# Shaping a minibinder for a benzoate catabolism regulator

The target is the anaerobic benzoate catabolism transcriptional regulator from Bacillota.

Target sequence: MQDELRWVADSIRTLRKAKGMTQEQLAEKAEISASQLAKIETYIRVVGMKTYVKLLTAMNISVKDFFTYSDRSSQEITLQDQIGHLFHDCDEKELTLLLCSIDGIKKGIRQYEKL

Starting binder: SLLMFLVNTFIPFANIFMYRARGFPGIYRQADDVRRELEELRRSGNVDGDKLRELVDRLLDIEQKILDAQ

All structures and outcomes here are computed predictions, and none has been checked by experiment.

## The start of helix 1 and its surroundings

Problem: Binder L3, early in helix 1, rests against target F66. What does the swap L3P do?

Solution: It is predicted to boost binding. P3 only grazes target S70, but binder F5, N8 and L52 gain contacts with target T14, W7 and F66 respectively, while binder L2 leaves F66. Proline fits a helix's first turn and may help seat it. This mutant becomes the best design so far, the base for further swaps.

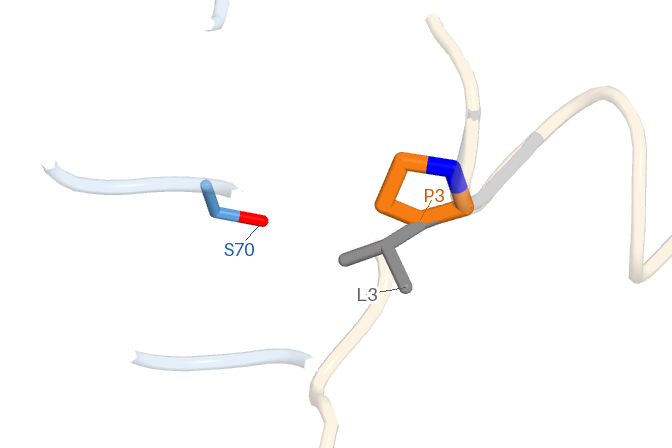
L3P beside target S70, with the old side chain gray, the new one orange and target residues blue. The close-ups each come from a single predicted structure, whose polar contacts are dashed; the discussion ignores those that don't recur across predictions.

Problem: Binder S1, at the chain's tip, and D50, in helix 3, have no lasting target contact. How does S1H/D50A fare?

Solution: Predicted binding is about the same, and neither swap is kept. H1 stays free and A50 merely brushes target F67, so both probably lie too far out to matter.

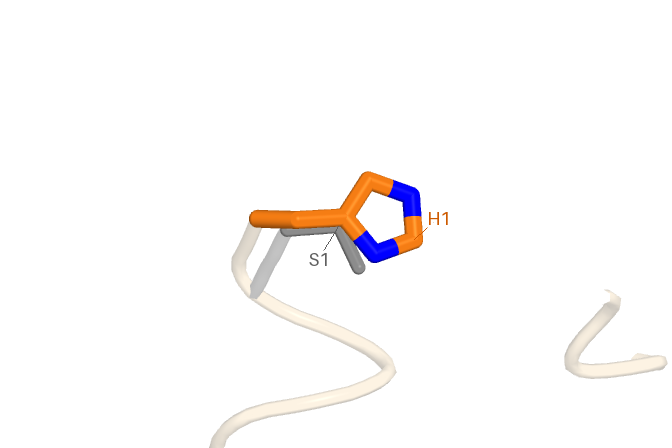
S1H, with no target residue near enough to draw.

## The central face of helix 1

Problem: Binder F5 lies against target S11, T14 and L15. What follows from F5S?

Solution: The mutant is less likely to bind, by the model. Serine gives up those contacts and only skims target W7, probably being too small and polar to cover the patch.

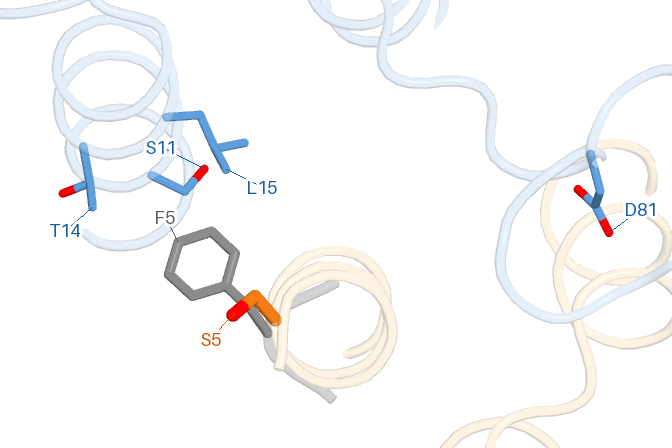
F5S with target S11, T14 and L15.

Problem: Binder F13 touches target V8, G48, M49 and Y52, while binder I16 touches target M1, E4 and L5. What about F13Q/I16F?

Solution: Predicted binding hardly moves, and the pair is not adopted. Q13 makes only glancing contacts, whereas F16 meets target M1, L5 and V46, and binder T9 gains a hydrogen bond to target Y52. These gains may offset the lost ring.

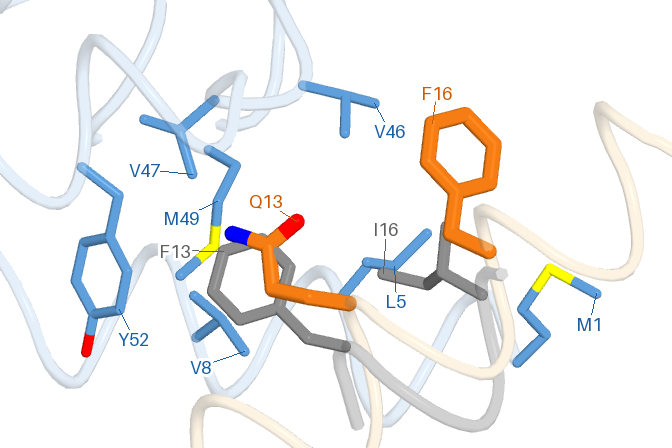
F13Q/I16F among target M1, L5, V8, V46, M49 and Y52.

Problem: Binder T9 sits against target W7 and Y52. What happens with T9W?

Solution: It is predicted to impair binding severely. The binder can no longer be placed reliably, so its contacts are unknown. Tryptophan plausibly needs more room than these target rings leave.

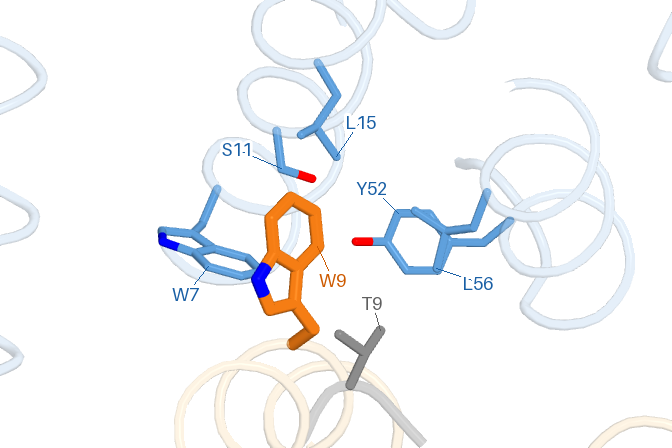
T9W with target W7, S11, L15, Y52 and L56.

Problem: Binder F10 contacts target M49 and Y52. How does F10W compare?

Solution: Modelled binding stays level, so F10 remains. Tryptophan also reaches target L56 and V63, but the binder shifts, parting its F5 from target T14 and its L6 from target L56. Gains and losses seem to cancel.

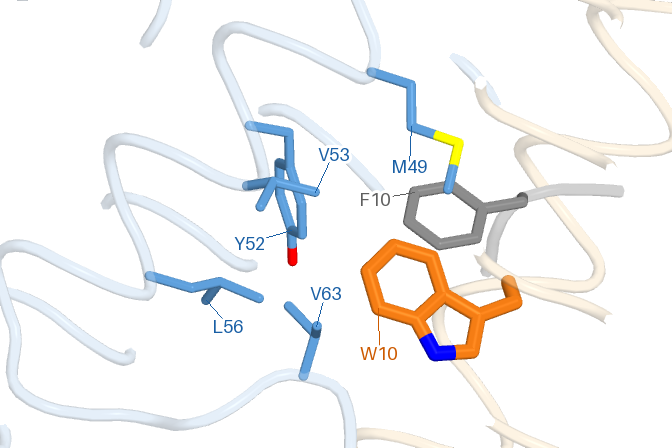
F10W with target M49, Y52, L56 and V63.

Problem: Binder N8 leans on target W7. What does N8L bring?

Solution: By the model, this mutant is far less likely to bind, and its placement is uncertain. No contacts are available to explain why, though the site may prefer a polar side chain.

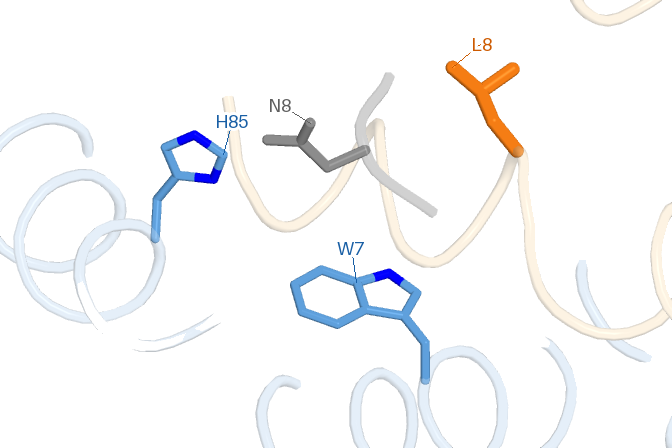
N8L near target W7 and H85, overlaid on the earlier pose.

## Helix 3 and the target's V63 region

Problem: Binder L52 touches target F66, and binder R53 touches target V63. What is the effect of L52K/R53I?

Solution: The pair is predicted to diminish binding sharply, leaving no dependable bound arrangement. A charge beside the target's F66 ring could be costly, but either swap might be responsible.

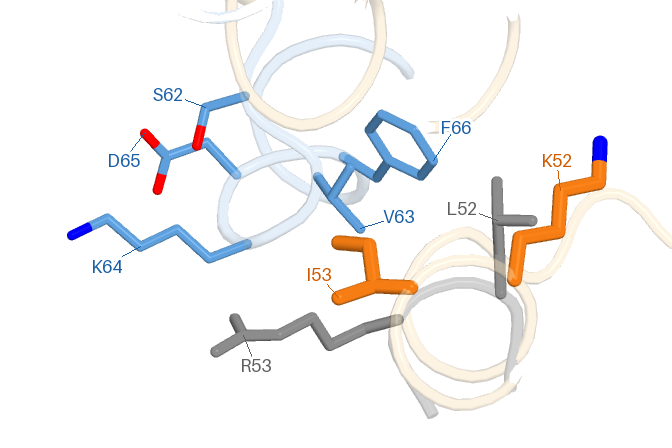
L52K/R53I near target V63, K64 and F66, overlaid on the earlier pose.

## Along the target's first helix

Problem: Binder N8 still rests on target W7. What does N8Q do?

Solution: Predicted binding is essentially unchanged, and the best design so far stands. Q8 forms a backbone hydrogen bond with target W7. Keeping a polar amide may be why glutamine is tolerated where leucine is not.

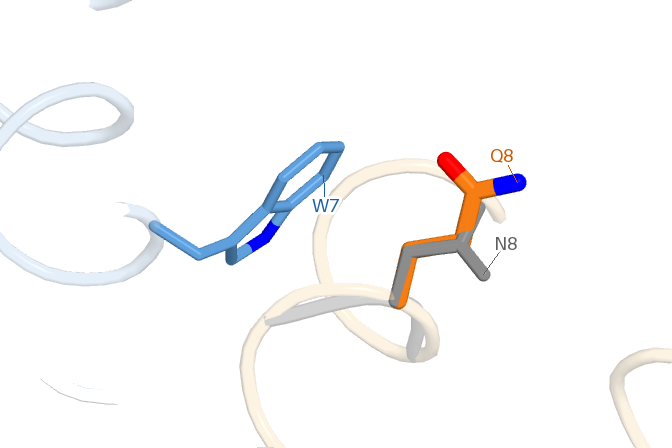
N8Q beside target W7.

Problem: Binder I16 meets target M1, E4 and L5. How does its isomer do in I16L?

Solution: The swap is predicted to impair binding. Leucine keeps target M1 and L5 but loses E4, although binder N15 gains a hydrogen bond to that glutamate. Binder E63 also loses its side-on contact with target G48, suggesting that different branching alters the wider fit.

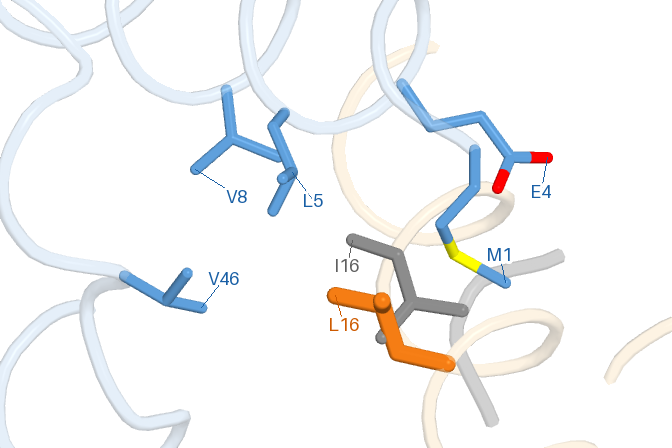
I16L with target M1, E4 and L5.

Problem: Binder F5 spans target S11, T14 and L15. Where does F5M lead?

Solution: Binding is predicted to diminish. Of that patch, methionine holds only L15. Together with F5S, this suggests that the ring's breadth matters beyond simple hydrophobicity.

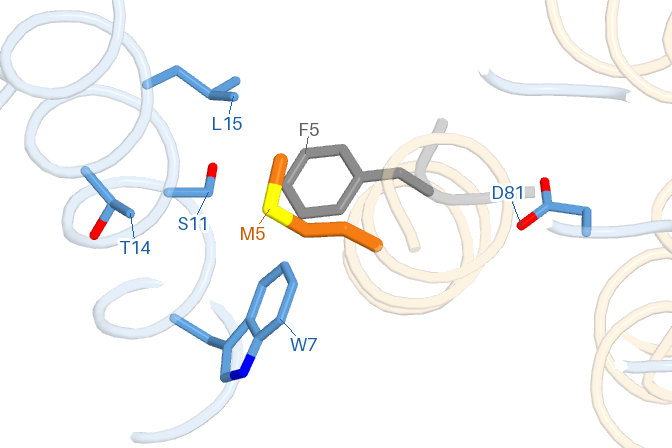
F5M with target S11, T14 and L15.

## The target's G48 to K50 backbone

Problem: Binder P3 grazes target S70. Binder E63, in helix 3, contacts target G48 and M49 and hydrogen bonds to the backbone of M49 and K50. What comes of P3R/E63A?

Solution: The mutant is much less likely to bind, by the model, and finds no trustworthy position. Glutamate suits the exposed backbone amides at the start of a target helix, and alanine's side chain cannot bond to them. That is a plausible cause, but P3R may contribute.

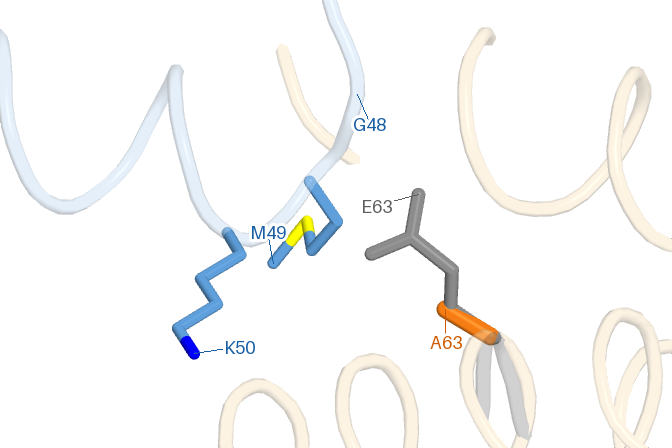
E63A by target G48, M49 and K50, overlaid on the earlier pose.

## Around target M1, E4 and W7

Problem: Binder P12, midway along helix 1, touches target E4. What does P12R change?

Solution: It is predicted to improve binding greatly and joins L3P in the best design so far. Arginine forms a salt bridge with target E4 and lies against W7, while binder N15 gains a hydrogen bond to E4. Charge pairing probably helps, as may removing a mid-helix proline.

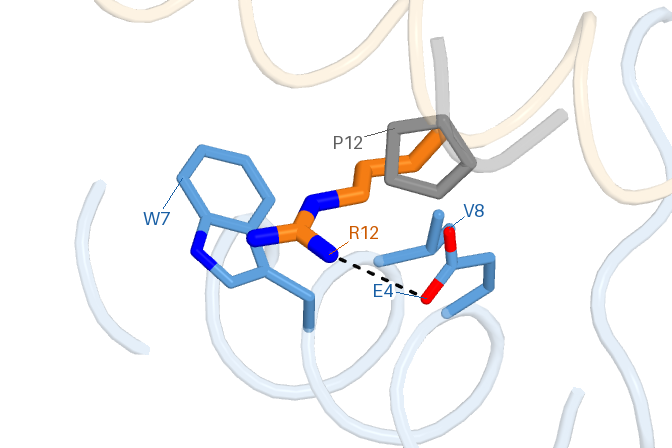
P12R with target E4, W7 and V8.

Problem: Binder R12 now pairs with target E4 and contacts W7. What about R12L?

Solution: This swap is predicted to diminish binding steeply. Leucine touches target E4, W7 and V8, but the salt bridge goes, as does binder N15's hold on E4. Since leucine suits helices well, arginine's advantage likely owes much to its charge.

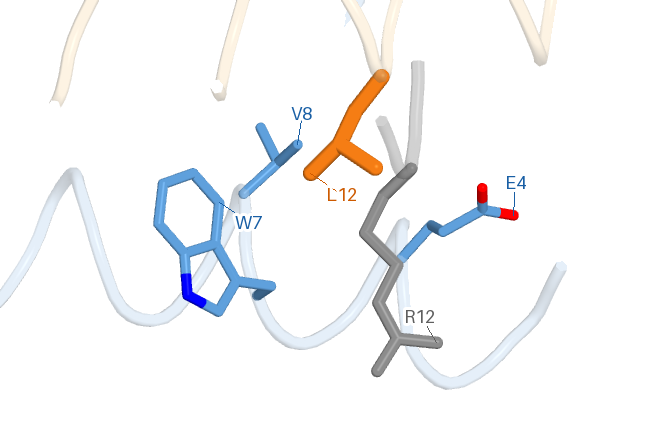
R12L with target E4, W7 and V8.

Problem: Binder Y19, late in helix 1, contacts target M1. How does Y19N fare?

Solution: The mutant is about as likely to bind, by the model, and Y19 stays. Asparagine still reaches target M1, so the ring appears dispensable.

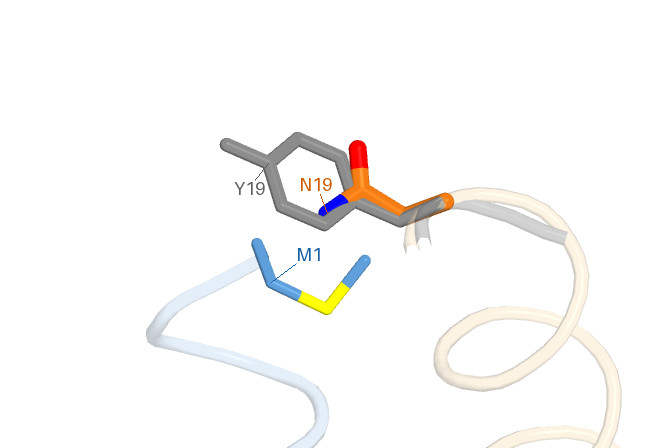
Y19N beside target M1.

## Around target M49

Problem: In helix 1, binder P3 now rests on target F67, and binder F17 on target M49. What follows from P3A/F17I?

Solution: Together they are predicted to impair binding. A3 has no stable partner and I17 scarcely reaches M49. Binder V56 also leaves M49, and binder E63 loses its bond to target K50. A looser fit here could be the cause, though the swaps cannot be separated.

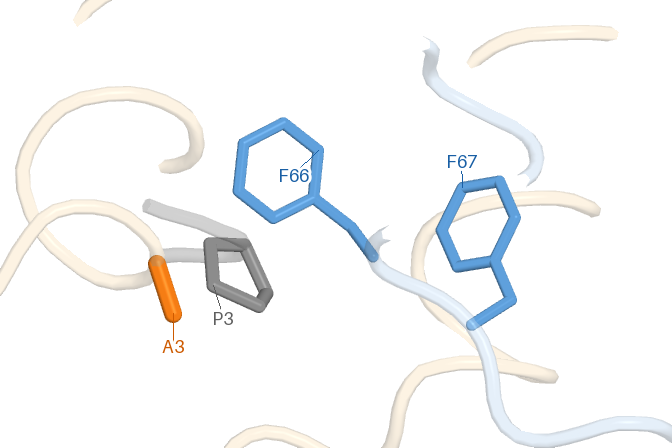
P3A with target F66 and F67.

Problem: Binder F13 nestles among target V8, G48, M49 and Y52, and binder I16 against target M1, E4 and L5. What does F13D/I16V do?

Solution: Binding becomes far less likely, by the model, with no reliable placement. Burying aspartate among largely nonpolar groups is probably costly, and the shorter valine may add to that.

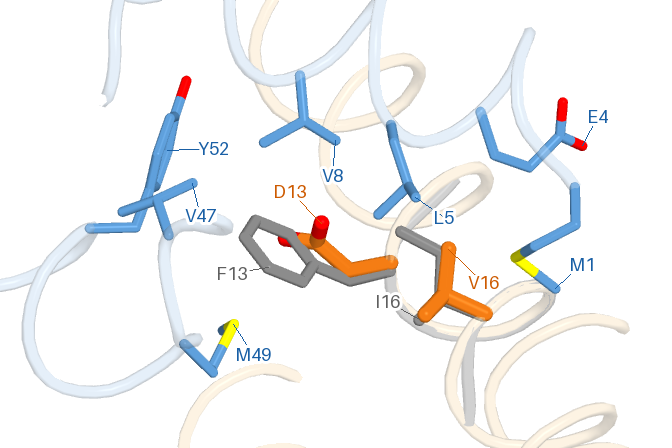
F13D/I16V near target M1, E4, L5, V8, M49 and Y52, overlaid on the earlier pose.

Problem: With binder F13 in that same pocket, what happens with F13L alone?

Solution: It is predicted to diminish binding. Leucine retains only target V8, binder F17 loses target M49, and binder E63 loses its bond to target K50. With binder I16 unchanged, leucine seems too small to bridge the pocket.

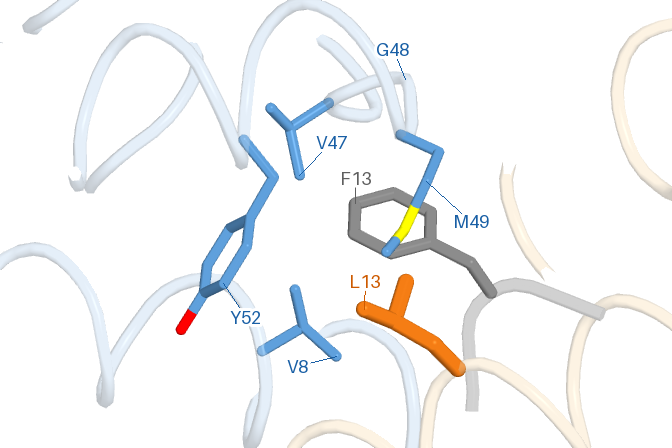
F13L with target V8, G48, M49 and Y52.

## Target W7 and the loop around S70

Problem: Binder N8 contacts target W7, while binder N46, in the loop before helix 3, brushes target S70. What is the result of N8Q/N46V?

Solution: The pair is predicted to boost binding, and both swaps are kept. Q8 stays on W7, and V46 lightly touches target T68, Y69 and S70. Binder G45 gains a backbone hydrogen bond with target D71, and binder S1 and L2 meet target Y69 and I61 respectively. N8Q alone is neutral in an earlier design, so valine may be settling the loop, but it is never tested alone.

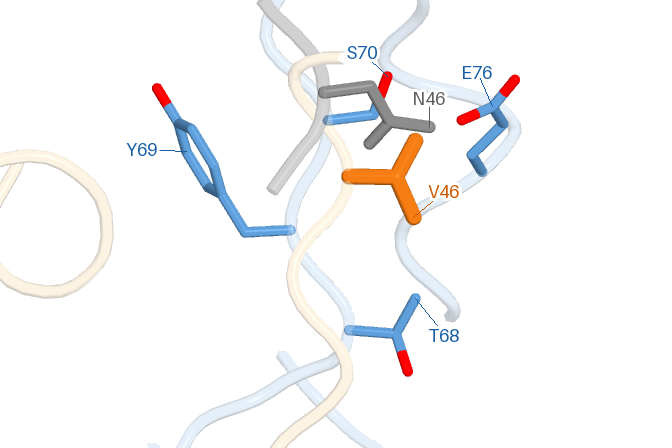
N46V with target T68, Y69 and S70.

## The whole interface

The overall best design carries L3P/N8Q/P12R/N46V. By the model, it is far more likely to bind than the starting binder, and its interface is confidently predicted.

Final binder: SLPMFLVQTFIRFANIFMYRARGFPGIYRQADDVRRELEELRRSGVVDGDKLRELVDRLLDIEQKILDAQ

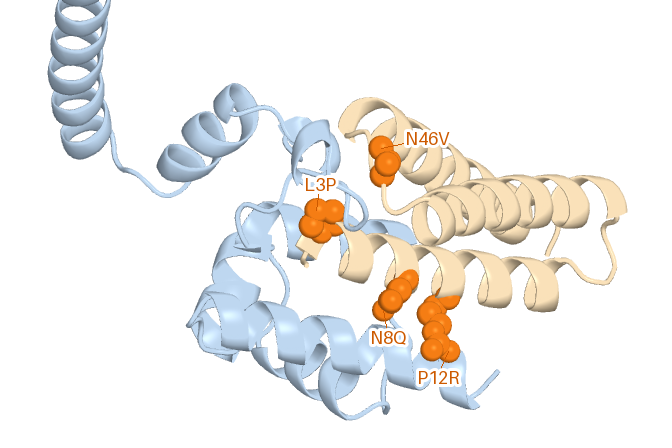
The final complex, with the target pale blue, the binder pale orange and the changed side chains as orange spheres.

The predictions favor a largely nonpolar face on binder helix 1: a broad ring at position 5 for target S11, T14 and L15, and aromatics at 10 and 13 for target M49 and Y52. Isoleucine is preferred to leucine at binder position 16, and glutamine at 13 is tolerated alongside phenylalanine at 16.

Around that face, they favor arginine at binder position 12 for target E4 and W7, an amide at 8 and compact threonine at 9. Proline suits position 3, while 1, 19 and 50 seem permissive. Paired swaps give less direct support for binder F17 against target M49, binder V46 by the target's S70 loop, binder L52 and R53 near target F66 and V63, and binder E63 bonding to the backbone of target M49 and K50.

In the binder, the predictions argue against tryptophan at 9, leucine at 8, 12 or 13, serine or methionine at 5, and probably a charge at 13 or 52.